Interviewer: The target is ferredoxin: MATYKIIYDREACIGAGVCAAVADKVWVMNDDGKADLVGGKEENGKWVREIDESELEANKQAAEGCPAVVIEIVNKDTDEKVFPK

The starting design is a 92-residue minibinder: RKHKWLFSDEQIEKILRVFIERTIRRFKKNPGEDEEERFYYYYSILAQVLIRLGLSEDDAEELAYEIMEYIRENLDDPEKVVKFALRLVRAQ

In silico complex, binder last:
Amino acid sequence: MATYKIIYDREACIGAGVCAAVADKVWVMNDDGKADLVGGKEENGKWVREIDESELEANKQAAEGCPAVVIEIVNKDTDEKVFPK
Amino acid sequence: RKHKWLFSDEQIEKILRVFIERTIRRFKKNPGEDEEERFYYYYSILAQVLIRLGLSEDDAEELAYEIMEYIRENLDDPEKVVKFALRLVRAQ
Repeated sequence: MATYKIIYDREACIGAGVCAAVADKVWVMNDDGKADLVGGKEENGKWVREIDESELEANKQAAEGCPAVVIEIVNKDTDEKVFPK
Repeated sequence: RKHKWLFSDEQIEKILRVFIERTIRRFKKNPGEDEEERFYYYYSILAQVLIRLGLSEDDAEELAYEIMEYIRENLDDPEKVVKFALRLVRAQ
């Protein structure tokens, strides 16, 4: 059961690669220089994907390390933002 | 003088390695064209990454420049560049 949602603004990504370095099961770098959210679906101009608790910590670090602050994580059960706070 | 990093030593290495290997690959793909523009483009990204790792703006800019110069001088040896970059970052 997935308990968290990642919301990713790909258009704002500058290609730093932190996410792919620290959360390589969820993030890969595209040839165009931006990160792809593996298994994500485009929703309202952003990319969204669910993750479970086992992947939360790595993705929090990916979000915190992103220079452009393009990754948001939300608790699906409560709608509270895990990142950014 | 010890900073509390957001990332483990292992994660810092992975972050630097991903950046360095991709940057070397991009320089090799289009050698010689717009070299100064491409240098400062990747320099800007690296400086922002270093700030996120925990460096001050001034230190991040200084180290990013040193690392980018080393990348440009050692396009054929990514591992040498990674080791150099790690030494600089860990000395902070």

Where do they meet?

Designer: The binder's F7, Q11 and I15 cover a largely nonpolar patch around target V22, while its I45, Q48 and V49 lie against loops bearing target I14, A16 and P67. Its first helix runs toward the target's acidic D31 and D32. All structures and binding outcomes here are computer predictions, not measurements.

Interviewer: Where does R26F/V49L stand relative to the start?

Designer: Binder R26, in the first helix, grazes target D31, D32 and G33; V49, in the second, rests on target A16 and V18. Predicted binding is about level, so the start remains the parent sequence. F26 finds no steady partner and L49 only brushes the surface, though F7 gains target V18, perhaps compensating.

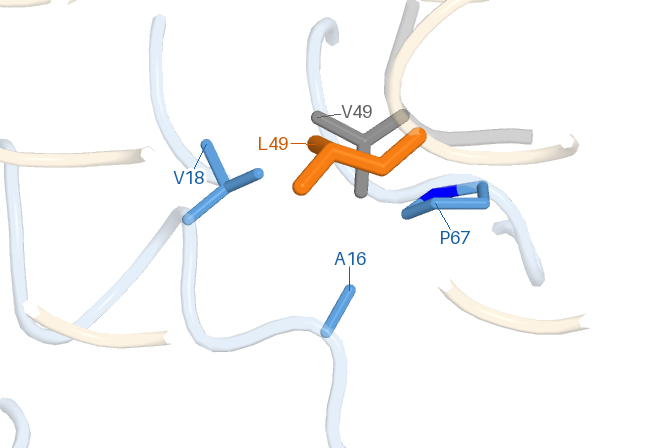
V49L beside target A16, V18 and P67, with the old side chain gray, the new one orange and target residues blue. The close-ups each come from a single predicted structure, whose polar contacts are dashed; the discussion ignores those that don't recur across predictions.

Interviewer: Does F7Q/R52V retain, exceed or fall short of the parent's binding?

Designer: Binder loop residue F7 touches target V22, Q61 and G65; R52, in the second helix, touches target G65 and P67 and hydrogen-bonds to the E64 backbone. The mutant retains predicted binding but is not kept. Q7 and Q11 lose their contacts and V52 holds only target G65. Binder H3 and W5 make new contacts, which may offset this.

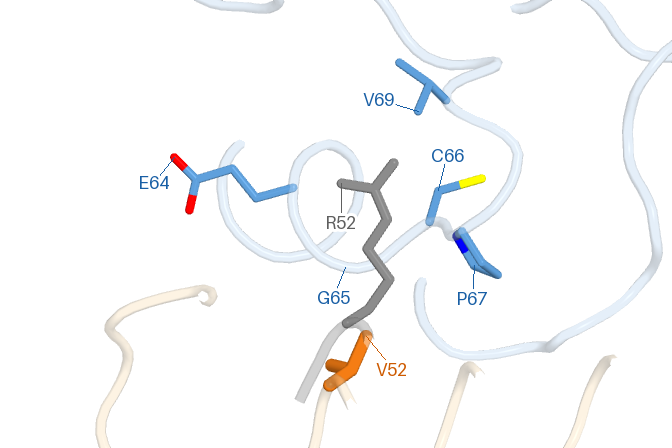
R52V near target E64, G65 and P67.

Interviewer: Is I45S/V49I likely to harm binding?

Designer: In the second helix, I45 covers target I14 and A16, and V49 covers target A16 and V18. Yes, severe harm is predicted, with no reliable placement of the binder. Serine may leave that nonpolar patch uncovered, but I49 could contribute.

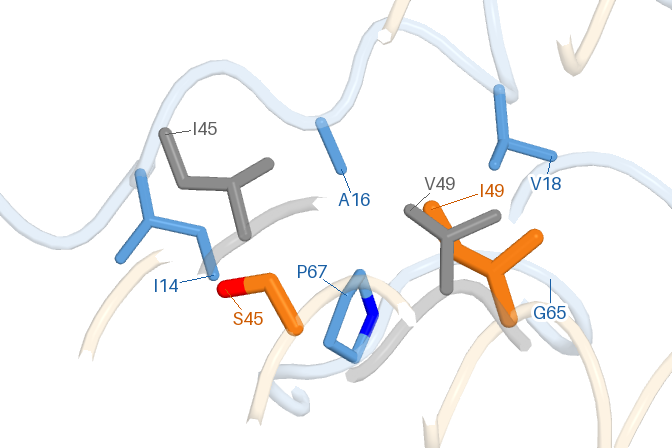
I45S/V49I near target I14, A16 and V18.

Interviewer: Does F7L/I45H strengthen binding?

Designer: F7 sits against target V22, Q61 and G65, and I45 against target I14 and A16. No, computed binding gets much weaker, and the complex is uncertain. Polar histidine may suit the patch poorly, though its effect is not isolated.

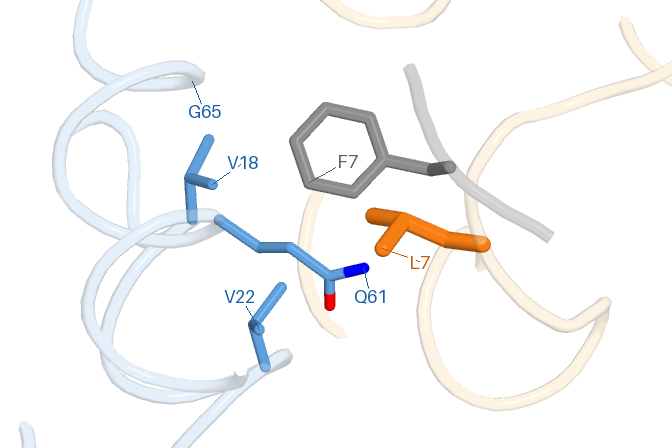
F7L near target V22, Q61 and G65.

Interviewer: Is P31A/R52K bad news for binding?

Designer: Binder P31 lies in a loop without steady target contact; R52 meets target E64, G65 and P67. No, the prediction is good news, and this becomes the parent sequence. A31 has no steady partner either and K52 repeats arginine's contacts, so these do not explain the gain.

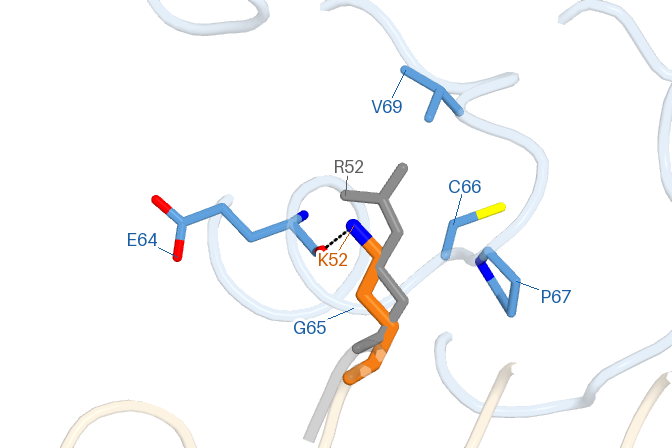
R52K near target E64, G65 and P67.

Interviewer: Where does Q11Y/R22D stand against this parent?

Designer: In the first helix, Q11 touches target V22 and hydrogen-bonds to Q61; R22 touches target M29 and bonds to the G15 and G33 backbones. The mutant is predicted far behind, with no dependable binding geometry. Aspartate cannot replace arginine as a hydrogen-bond donor and may be repelled by the acidic loop; tyrosine may also hurt.

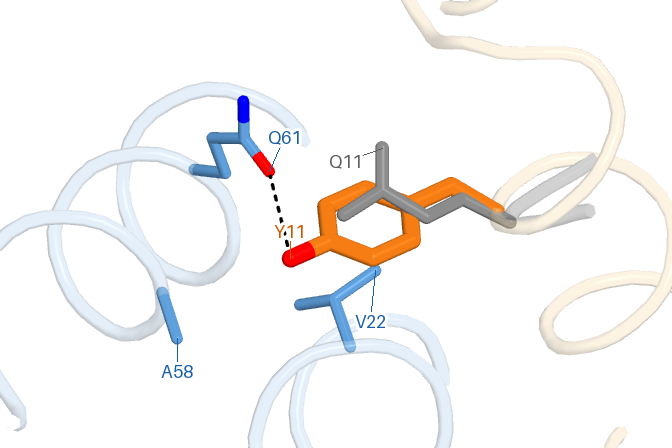
Q11Y near target V22, A58 and Q61.

Interviewer: Does F7V/R26N match, exceed or fall short of the parent?

Designer: F7 now spans target V18, V22, Q61 and G65, and R26 bonds to the target's D31 backbone. Modelled binding falls far short, leaving no trustworthy contacts. Valine may fill the patch poorly or asparagine may lack reach, although losing F7 is tolerated in F7Q/R52V.

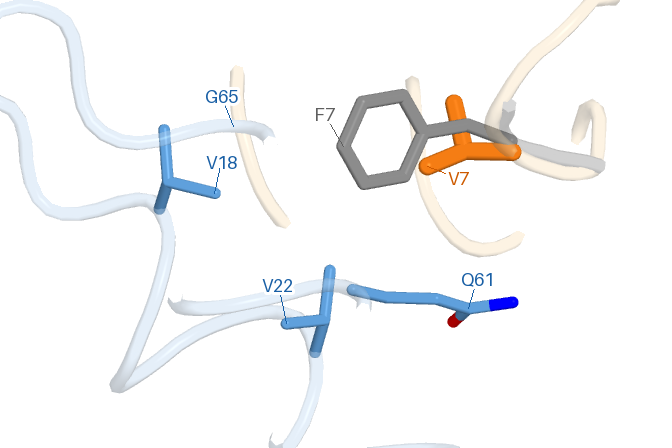
F7V near target V18, V22 and G65.

Interviewer: Is L6K/K52R likely to be harmful?

Designer: Binder loop residue L6 touches target E64 and bonds through its backbone to target Q61; K52 meets target E64, G65 and P67. Yes, harm is expected. R52 preserves those contacts, while K6 merely grazes Q61. Losing leucine plausibly matters, but so might undoing R52K.

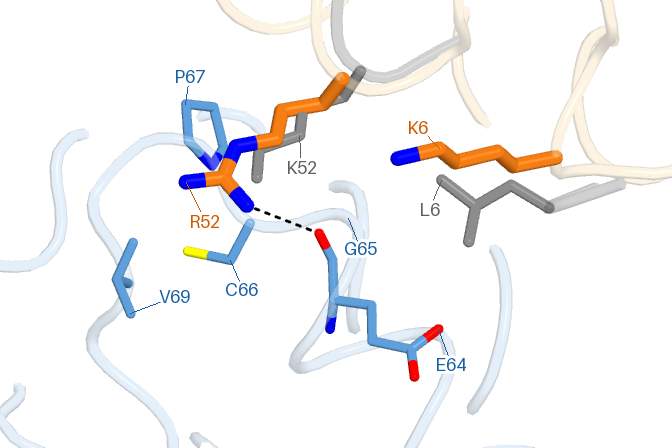
L6K/K52R with target E64, G65 and P67.

Interviewer: Does L6K/Q11V tighten binding?

Designer: Both original residues bond to target Q61, with L6 also against target E64 and Q11 against target V22. No, predicted binding weakens. Both bonds vanish, as do K52's bond to target E64 and F7's contact with V22. New contacts with target C66 and P67 apparently cannot compensate.

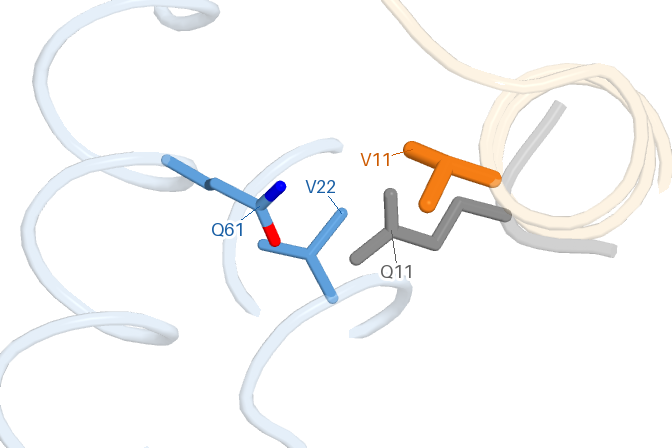
Q11V near target V22 and Q61.

Interviewer: Is I45W/K52M bad news?

Designer: I45 rests on target A16, and K52 bonds to the target's E64 backbone. Yes, the prediction is very bad news, with no convincing complex. Tryptophan may be too bulky. Methionine cannot make lysine's bond, but the tolerated F7Q/R52V lacks it too.

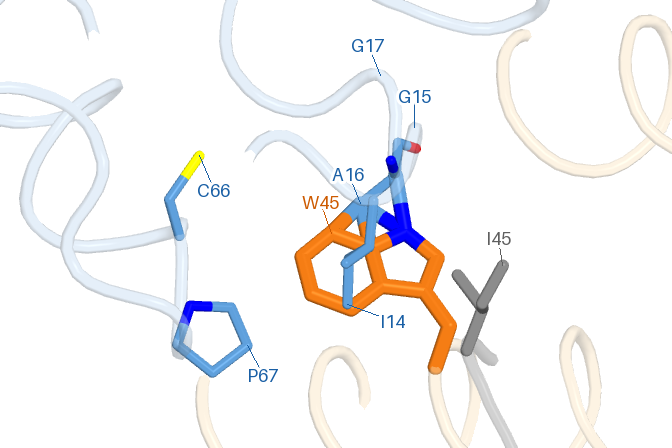
I45W near target I14, A16 and P67.

Interviewer: Where does Q11Y/Q48I stand?

Designer: Q11 engages target V22 and Q61; Q48, in the second helix, leans on target P67. It is computed to be far behind the parent. Both replacements touch the same partners, but the Q61 hydrogen bond disappears and V49 loses target V18, either of which could matter.

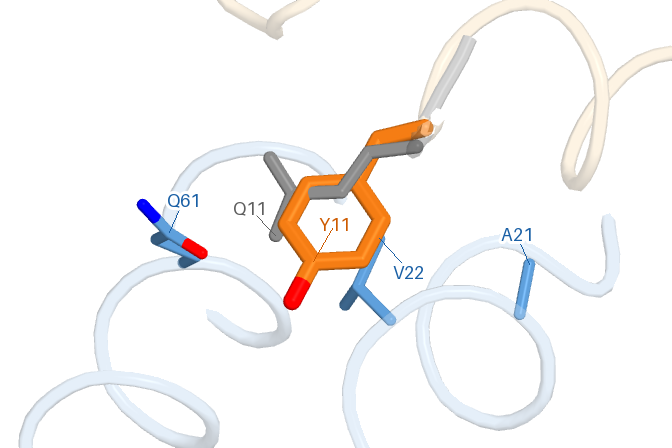
Q11Y near target A21, V22 and Q61.

Interviewer: Does L6R/K14A keep, surpass or fall below the parent's binding?

Designer: L6 holds target Q61 and E64, and first-helix K14 touches target A21. Predicted binding falls far below. A14 still reaches A21, but R6 only skims Q61. As with lysine, a positive charge here seems a poor exchange for leucine, although K14A may add to the loss.

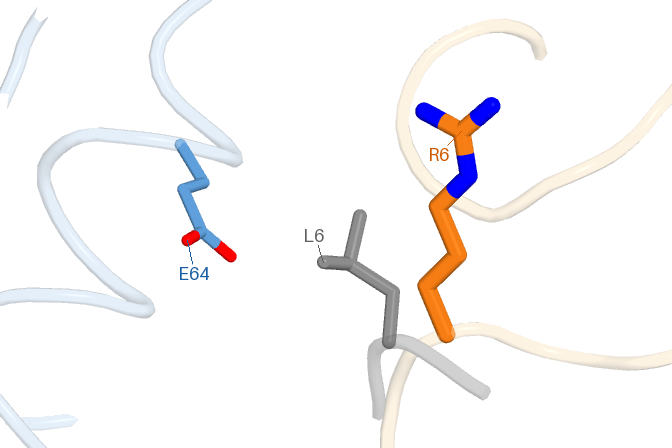
L6R near target E64.

Interviewer: Is R26T/Q48V likely to hurt?

Designer: R26 bonds to the target's D31 backbone, and Q48 touches target P67. Yes, it is predicted to hurt. V48 keeps P67, but T26 disengages, V49 loses target V18 and K52 loses P67. The shorter side chains may loosen both helices' fit.

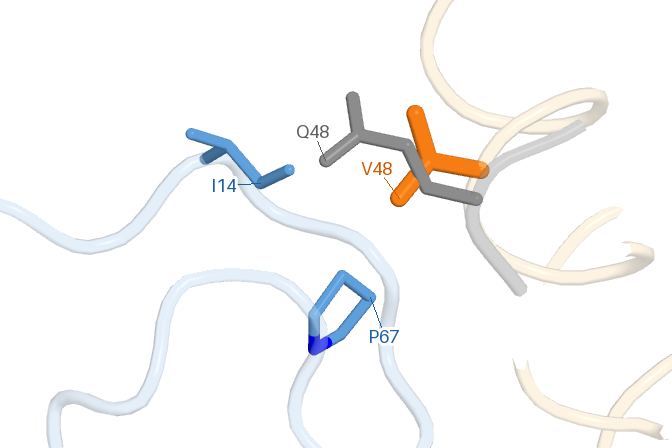
Q48V near target I14 and P67.

Interviewer: Does F7W/K14P strengthen binding?

Designer: F7 covers the patch around target V22, and K14 meets target A21. No, modelled binding is much weaker, and the binder's position is unclear. Proline probably disrupts the first helix, and tryptophan may crowd the patch.

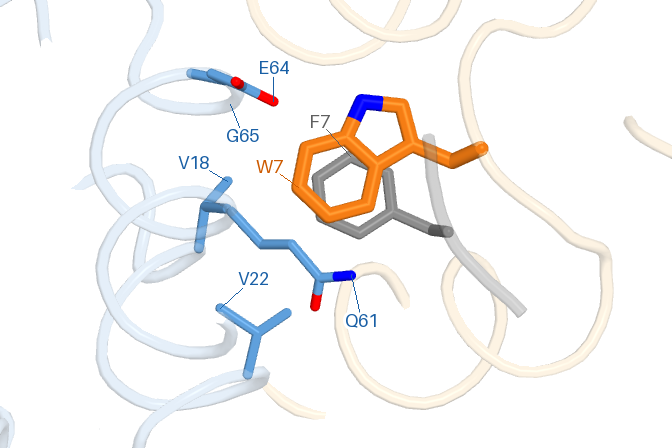
F7W near target V18, V22, Q61 and G65.

Interviewer: Is V18L/R22Y bad news?

Designer: Binder V18, in the first helix, touches target G17 and A21; R22 bonds to target G15 and G33 and touches M29. Yes, predicted binding drops. L18 adds target A20, but Y22 simply rests on G33, and V49 loses target V18. The missing hydrogen bonds may outweigh the added packing.

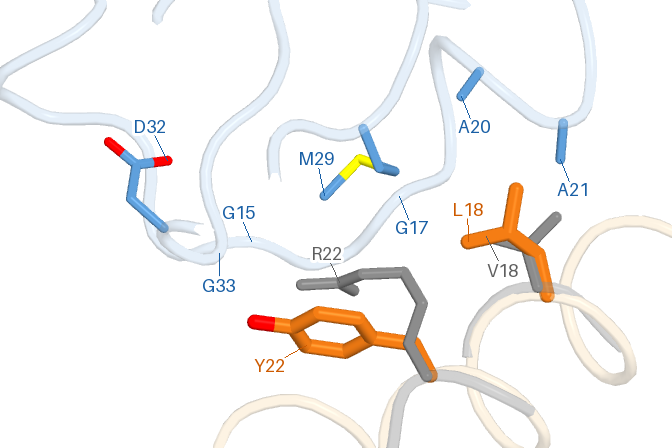
V18L/R22Y near target G15, G17, A21 and G33.

Interviewer: Where does R22N/R26Q stand?

Designer: R22 bonds to the target backbone at G15 and G33, and R26 at D31. The mutant is predicted far ahead and becomes the parent sequence. The amides keep those bonds and both nestle against G33. Binder K29 gains a salt bridge and hydrogen bond with target D31, and binder V18 reaches target M29, though K52 loses target P67. Shorter donors may let the helix sit closer; neither mutation can be credited alone.

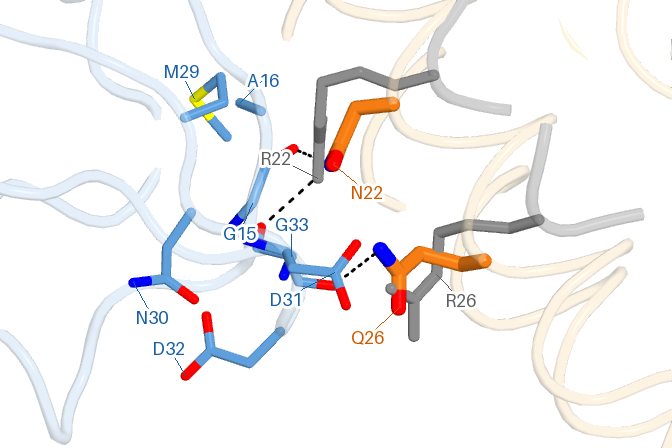
R22N/R26Q near target G15, M29, D31 and G33.

Interviewer: Does N22K/Y41K retain, exceed or fall short of that binding?

Designer: N22 bonds to target G15 and G33, and second-helix Y41 to the target's I14 backbone. It is expected to fall far short. K22 keeps only the G15 bond, K41 disengages and K29's salt bridge goes. Lysine may be too long at 22, and losing tyrosine's bond may compound that.

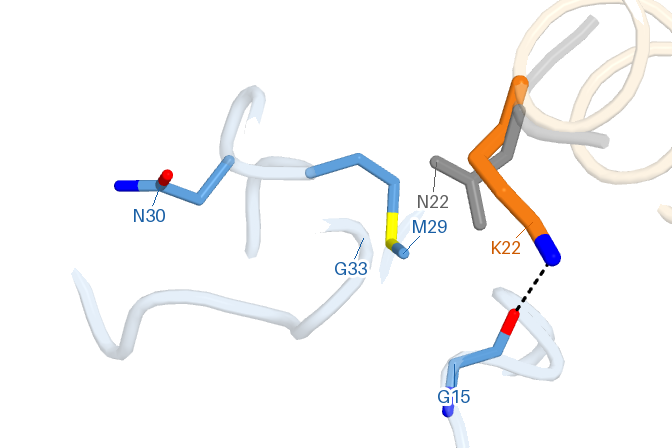
N22K near target G15, M29 and G33.

Interviewer: Is F19V/Q26Y likely to be harmful?

Designer: First-helix F19 grazes target A16; Q26 bonds to target D31 and touches G33. Yes, the predicted harm is large. Y26 bonds to the target's D31, D32 and G33 backbones, yet N22 loses its G33 bond, F7 loses target V18 and binder V18 loses target M29. V19 still grazes A16. Tyrosine may displace the helix, or valine may weaken the binder's core.

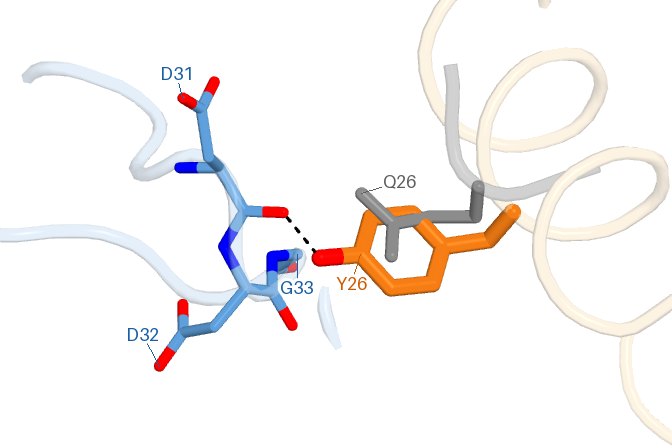
Q26Y near target D31, D32 and G33.

Interviewer: Which design is best overall?

Designer: R22N/R26Q/P31A/R52K, predicted to bind far better than the start: RKHKWLFSDEQIEKILRVFIENTIRQFKKNAGEDEEERFYYYYSILAQVLIKLGLSEDDAEELAYEIMEYIRENLDDPEKVVKFALRLVRAQ

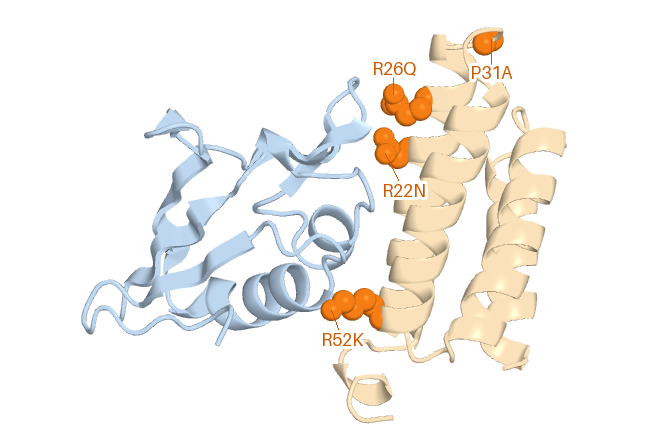
The final complex, with the target pale blue, the binder pale orange and side chains that differ from the start as orange spheres.

Interviewer: What does this target want from a binder?

Designer: The predictions favor amides at binder positions 22 and 26, bonding to the target backbone at G15, G33 and D31, supported by binder K29 and Y41. They favor nonpolar binder residues F7, I15, V18 and I45 over the target's surface from I14 to V22, with L6 and Q11 holding target Q61, Q48 on target P67 and K52 at the target's E64 backbone.

They disfavor positive charge at binder position 6, polar or very bulky residues at 45, charged or aromatic ones at 22, and proline in the first helix. Since the mutations come in pairs, these preferences are inferences. Extra contacts at one position are no guarantee of better predicted binding when others are lost.